Side-chain replacements in a minibinder against a DUF1059 protein

The target was a bacterial DUF1059 domain-containing protein.

Target sequence: MKSMKCSDLGGACDLEFKGDTFEEIEAQSKQHGMEMMQQKDAAHLKAMEAMRELMKSPEDMEAWYQGKKAEFEAL

Starting binder sequence: NRESDREEILEFKWMIQIFKDFGDLKAAREMERLLRRLKRAVRRGDEREVERVRKAGLRVIEEWMKKNKFMV

Co-folded model of the target and the binder:
């Protein structure tokens, strides 16, 4: 069982996501992000804005994703 | 308020551009239709319509996120 925090994945808080695979972490992170958008949490909306600027293309998104997956694998 | 409405409109525009850049023209067109509804609702002060459009936009984003590696 490995864990990563919301802030490790570009978010704004220290909520921990736990899983045996990175895909499990990914699903929890996506759900958390959607919940923060629904609540209009200012810190998370600002973090999402920054992530959108970073991920201007599928290539940028893939590179970021593979980097985070590698971090997970190294835990 | 006016600043909150402006921020929402900007977020819709950003998502539309992301959808286009990823080649998801179906999602882009849906968000464009929602953006027009949002702008109309803001001009009219129709807060219930703003909330309905916001929720619809979140659903489009959620479906797109399931297909893609966008996280947070």
């Amino acid at each position: 069982m490995k864990s990563m925090k919301c802030s490790d994945l570009g978010g704004a808080c220290d909520l921990e996501f736990k899983g045996d695979t990175f895909e499990e972490i990914e699903a929890q992170s996506k759900q958390h992000g959607m919940e923060m958008m629904q609540q209009k949490d200012a810190a998370h909306l600002k973090a999402m804005e920054a992530m959108r600027e970073l991920m201007k293309s599928p290539e940028d998104m893939e590179a970021w994703y593979q980097g985070k997956k590698a971090e997970f694998e190294a835990l | 308020n006016r600043e909150s409405d402006r921020e929402e409109i900007l977020e819709f525009k950003w998502m539309i551009q992301i959808f286009k850049d990823f080649g998801d023209l179906k999602a882009a067109r849906e968000m464009e239709r929602l953006l027009r509804r949002l702008k109309r609702a803001v001009r009219r002060g129709d807060e219930r319509e703003v909330e309905r459009v916001r929720k619809a936009g979140l659903r489009v984003i959620e479906e797109w996120m399931k297909k893609n590696k966008f996280m947070v």

All structures and binding outcomes described here were computed, and none was measured.

The first round tried p.Lys69Phe in the binder's C-terminal loop. The starting design could not be placed reliably on the target, so the lysine had no known partners. The variant came out behind in the prediction. Its placement was also uncertain, leaving no contacts to explain the loss.

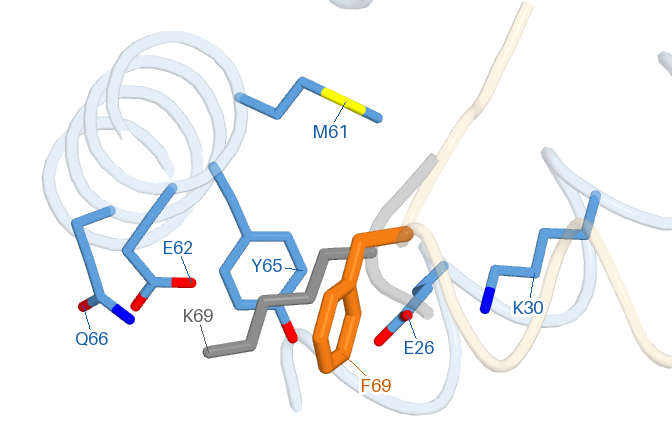
Binder p.Lys69Phe, with the old side chain in gray, the new one in orange, and target residues including Met61, Glu62 and Tyr65 in blue. These views use one predicted model apiece and draw its polar contacts as dashes; a bond that most other predictions lack is treated as absent in the text.

Round two changed the same lysine with p.Lys69Arg. Predicted binding was essentially unchanged, and the starting design remained the current lead. The arginine lay against target Met61 and Tyr65 and formed a salt bridge with target Glu62. One long, positive side chain probably stood in for the other.

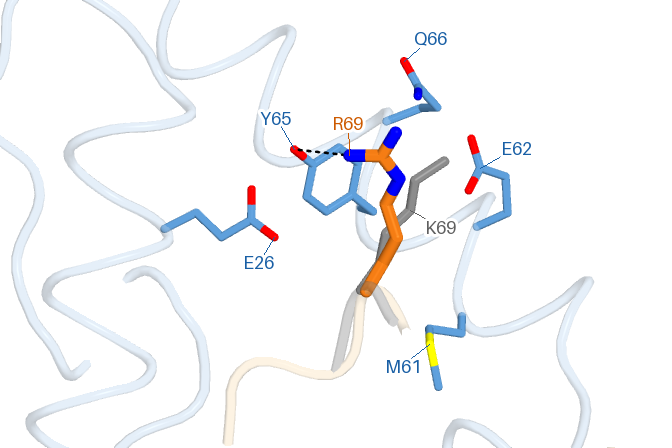
Binder p.Lys69Arg with target Met61, Glu62 and Tyr65.

Round three made p.Phe22Gln in the binder's first helix, where the phenylalanine's contacts were likewise unknown. The result was a large predicted gain, and this variant became the current lead. The glutamine hydrogen-bonded to the backbone of target Met55 and Ser57 and rested against target Met61. Loops often leave backbone groups free to pair with an amide, which a phenyl ring cannot imitate, and this pairing may have helped settle the binder in place.

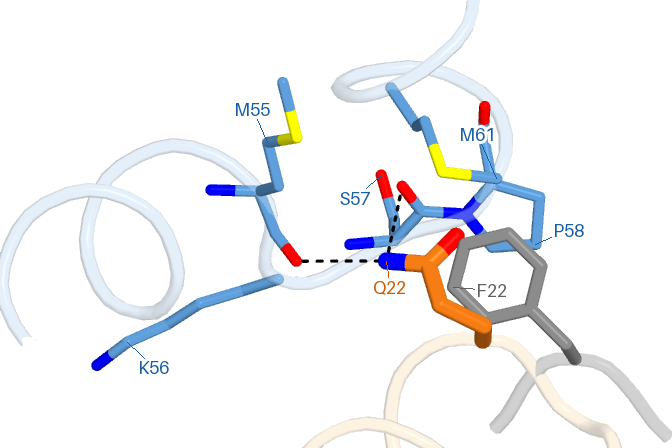
Binder p.Phe22Gln with target Met55, Ser57 and Met61.

Round four tested p.Gln22Asn/p.Lys69Pro. Binder Gln22 held those backbone bonds, while binder Lys69 now touched target Met61, Glu62 and Tyr65, pairing its charge with the glutamate. Predicted binding was sharply reduced, and both replacements were dropped. The asparagine lost the hydrogen bonds and only grazed target Met61, and the proline lost the salt bridge. Asparagine, one carbon shorter than glutamine, plausibly could not reach the loop, although neither replacement was tested alone.

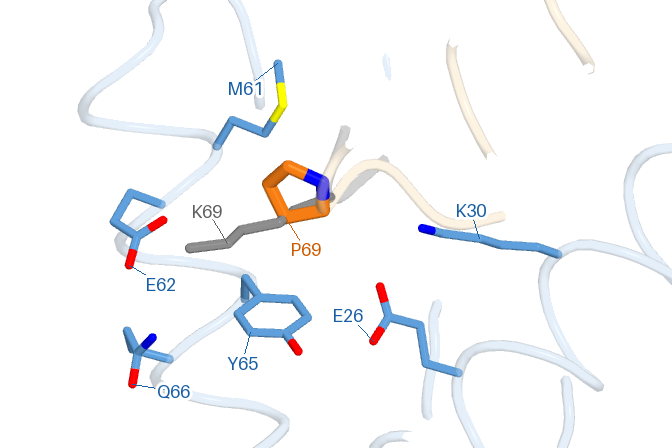
Binder p.Lys69Pro with target Met61, Glu62 and Tyr65.

In round five, p.Met71Gln altered a binder loop residue nestled among target Phe22, Glu26, Ser29, Lys30, Trp64 and Tyr65. It came out far behind in the prediction and was set aside. The glutamine gained a hydrogen bond to target Ser29 but no longer touched target Phe22 or Tyr65. This partly aromatic pocket seemed to prefer a flexible, nonpolar chain, and the new bond probably did not repay the cost of taking an amide out of water.

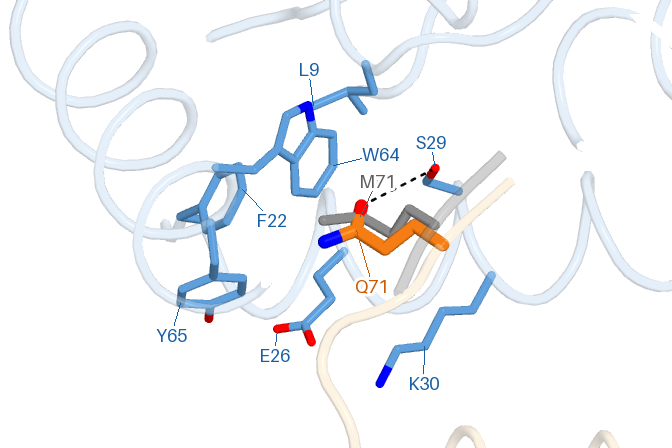
Binder p.Met71Gln with target Phe22, Ser29, Trp64 and Tyr65.

Round six returned to the first helix with p.Glu11Leu, where the glutamate touched only target Leu45. Predicted binding was greatly improved, and the replacement joined the current lead. The leucine reached target Met37, Leu45 and Met48, while binder Glu7 and Glu8 came into contact with target Lys40. The likely benefit was covering a greasy patch with hydrocarbon instead of holding a charge against it.

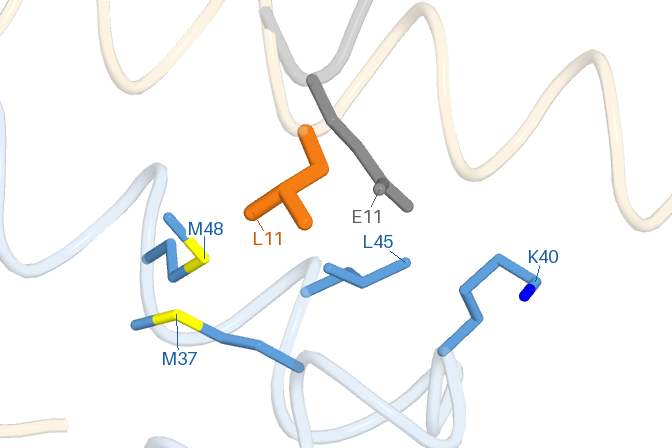
Binder p.Glu11Leu with target Met37, Leu45 and Met48.

Round seven introduced p.Asn68Asp in the binder's terminal loop. The asparagine leaned on target Met61, and its backbone hydrogen-bonded to target Lys30. A large predicted loss followed, so asparagine stayed. Aspartate preserved the backbone bond but lost the methionine contact, and a distant hydrogen bond from binder Gln17 to target Arg52 also disappeared. Since the two side chains are nearly the same shape, the added charge was the likely problem.

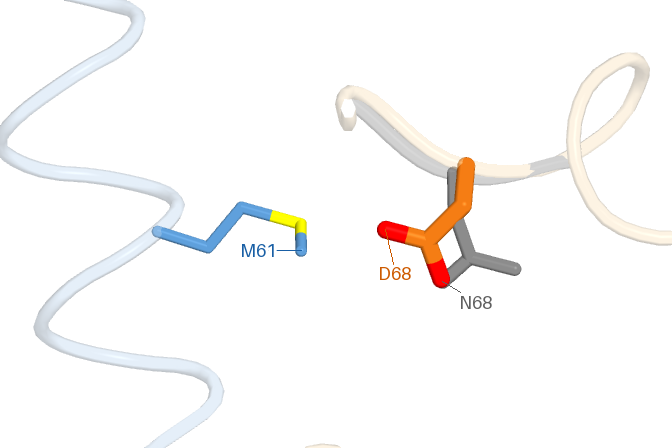
Binder p.Asn68Asp with target Met61.

Round eight examined p.Trp14Ile in the first helix, where the tryptophan lay across target Leu45, Met48 and Glu49. This variant came out ahead in the prediction and became the current lead. The isoleucine touched target Met48 and Glu49, with no new partner to explain the gain. A compact hydrophobic residue may simply have fitted between the helices more easily than a broad ring.

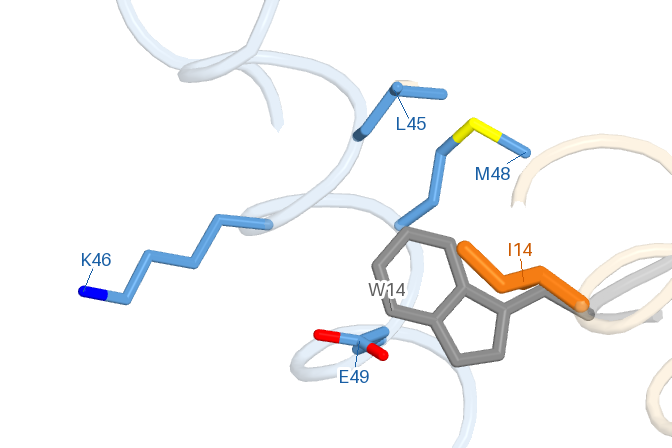
Binder p.Trp14Ile with target Leu45, Met48 and Glu49.

One helical turn along, round nine applied p.Ile18Glu to a residue resting on target Arg52. Predicted binding was reduced, and isoleucine was retained. The glutamate still touched the arginine but formed no salt bridge, while binder Gln17 lost its bond to that arginine and binder Met15 parted from target Met48. A nearby opposite charge was apparently not enough to make up for removing nonpolar surface.

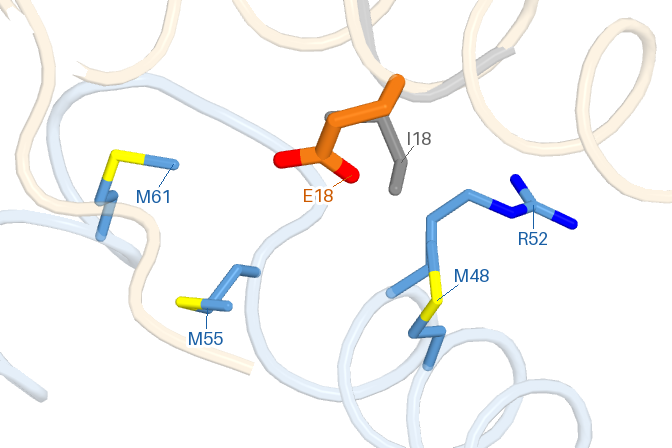
Binder p.Ile18Glu with target Met48, Arg52 and Met55.

Round ten made p.Val72Leu at the binder's C-terminus, where valine contacted target Ala47 and Met48. The two designs came out about level in the prediction, and the current lead stood. Leucine additionally reached target Gly33 and His44, and its backbone bonded to target Ser29, but binder Phe70 lost touch with target Met51. These shifts may have offset one another.

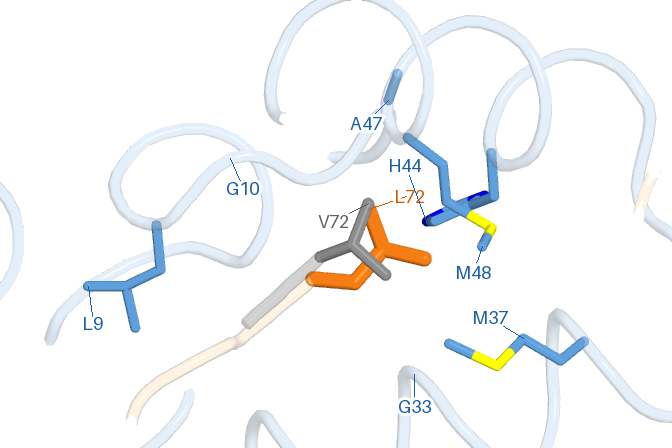
Binder p.Val72Leu with target Gly33, His44, Ala47 and Met48.

Round eleven combined p.Asp21Asn/p.Lys69Pro. Binder Asp21, in the first helix, formed a salt bridge with target Arg52 and touched target Lys56; binder Lys69 bridged to target Glu62 and touched target Tyr65. Predicted binding was about the same, and the pair was not kept. Both salt bridges vanished, though the asparagine still met target Lys56 and the proline lay against target Met61 and Tyr65. Either the bridges contributed little, as is common for exposed charges, or altered packing compensated.

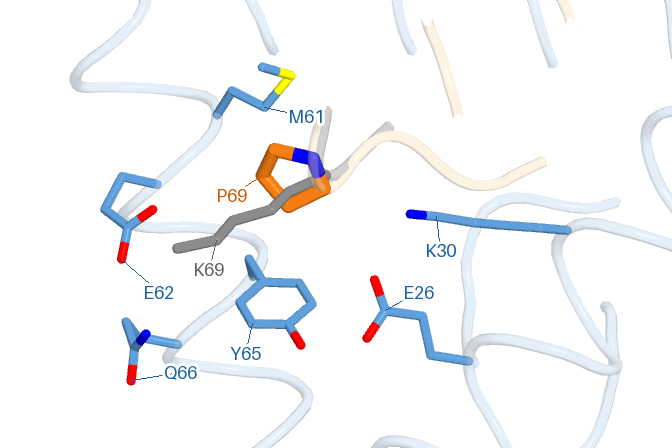
Binder p.Lys69Pro alongside target Met61, Glu62 and Tyr65.

Round twelve tried p.Lys69Phe on the current lead, whose lysine engaged target Glu62 and Tyr65. It gave a predicted loss and was discarded. The phenylalanine touched only the tyrosine. The missing salt bridge was probably not the whole reason, since the preceding pair had done without it; a bulky ring may also have suited this loop position poorly.

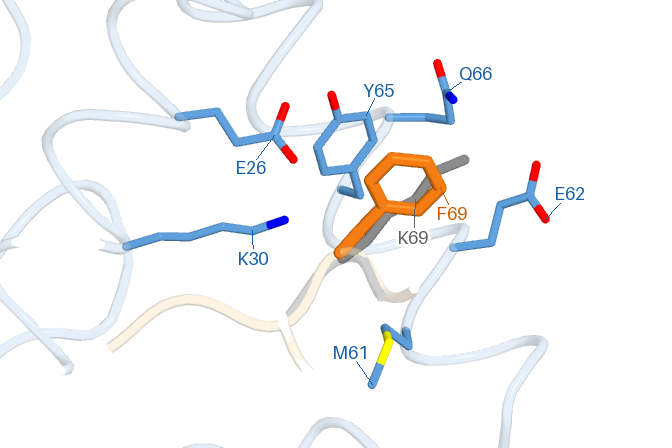
Binder p.Lys69Phe with target Glu62 and Tyr65.

Next door, round thirteen tested p.Phe70Val, replacing a ring that sat against target Met51 and Met55. The variant fell behind in the prediction, so phenylalanine remained. Valine touched target Met55 and Met61 but not Met51, and binder Asn68 lost its own contact with target Met61. The smaller side chain probably could not span this methionine-rich surface as well.

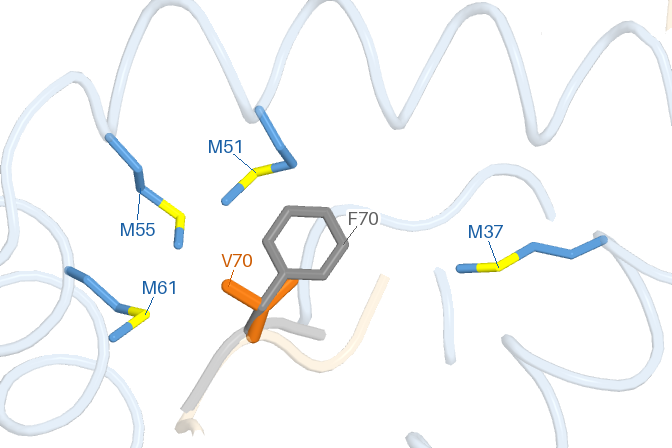
Binder p.Phe70Val with target Met51, Met55 and Met61.

Round fourteen brought p.Glu7Leu/p.Gln17Gly to the first helix. The glutamate touched target Lys40, and the glutamine lay against and hydrogen-bonded to target Arg52. Together they produced a predicted gain, and both entered the current lead. Leucine contacted target Lys40 and Leu45, whereas glycine scarcely met the arginine. Wider cover of the hydrophobic patch was a plausible cause, but the credit could not be assigned to either replacement alone.

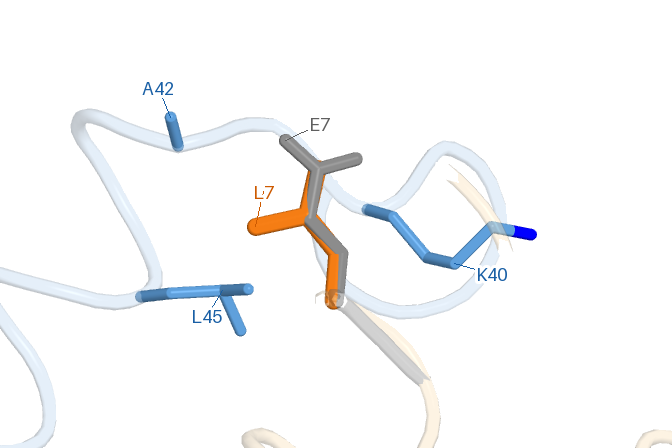
Binder p.Glu7Leu with target Lys40, Ala42 and Leu45.

Round fifteen made p.Asn68Met/p.Met71Val in the terminal loop, where the asparagine contacted target Lys30 and Met61 and the methionine filled the aromatic-lined pocket. Predicted binding was reduced, and neither replacement was carried forward. Binder Met68 kept the backbone bond to target Lys30 but missed target Met61, and binder Val71 merely brushed that lysine. Vacating the pocket likely hurt, though both replacements may have contributed.

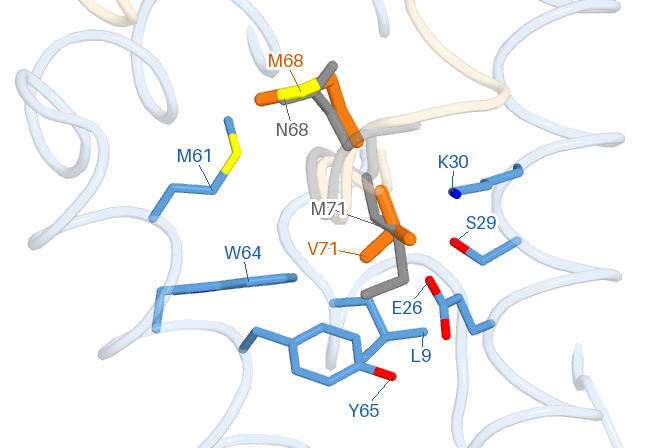
Binder p.Asn68Met/p.Met71Val with target Lys30, Met61, Trp64 and Tyr65.

In round sixteen, p.Glu8Gln neutralized a first-helix residue that formed a salt bridge with target Lys40. The prediction showed no appreciable change, and glutamate stayed. Glutamine still lay against the lysine without the charge pairing, which suggested that this bridge was dispensable.

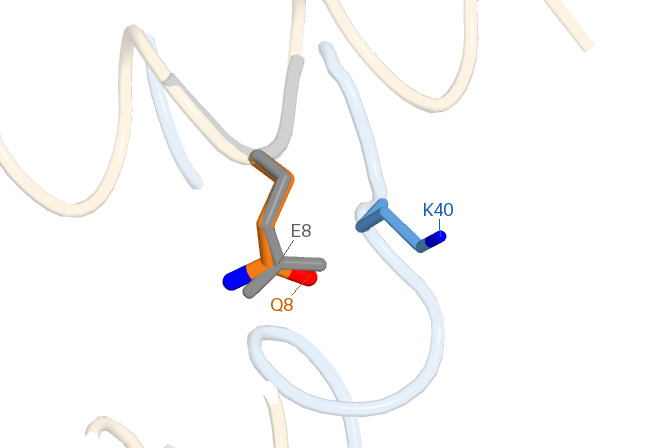
Binder p.Glu8Gln with target Lys40.

Round seventeen tried p.Met71Pro on the loop residue lodged against target Phe22, Trp64, Tyr65 and their neighbours. It came out behind in the prediction and was not adopted. Proline kept target Trp64 but otherwise shifted to target Met51 and Met55, and the adjacent binder residues changed contacts too. Its short, rigid ring probably reshaped the loop and left the pocket underfilled.

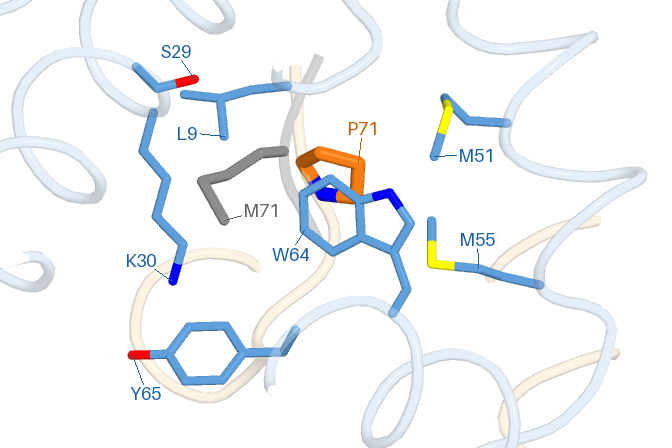
Binder p.Met71Pro with target Met51, Met55, Trp64 and Tyr65.

The best design overall was that of round fourteen, which carried p.Glu7Leu/p.Glu11Leu/p.Trp14Ile/p.Gln17Gly/p.Phe22Gln. It came out far ahead of the start in the prediction, with a confidently modelled interface.

Final binder sequence: NRESDRLEILLFKIMIGIFKDQGDLKAAREMERLLRRLKRAVRRGDEREVERVRKAGLRVIEEWMKKNKFMV

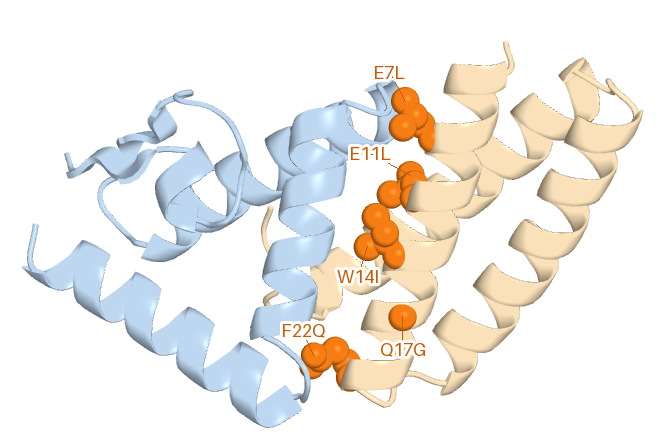
The whole final complex, with the target in pale blue, the binder in pale orange, and side chains that differ from the start as orange spheres.

Against this target, the predictions favored nonpolar packing supported by well-placed hydrogen bonds. On the binder's first helix, that meant aliphatic Leu11 and Ile14 over the patch around target Leu45 and Met48, Ile18 against target Arg52, and Gln22 reaching the backbone of target Met55 and Ser57. Binder Leu7 and Gly17 were favored as a pair. Binder Leu58, Ile61 and Met65, in the third helix, covered the area around target Met34 and Met37 but were never varied.

In the binder's terminal loop, the predictions favored neutral Asn68, a large hydrophobic residue like Phe70, and long, flexible Met71 in the aromatic-lined pocket. They disfavored acids at binder positions 11, 18 and 68, bulky aromatic rings at 14, 22 and 69, and short or polar side chains at 71. The salt bridges from binder positions 8, 21 and 69 appeared to matter less than matching each side chain's length and polarity to the surface it faced.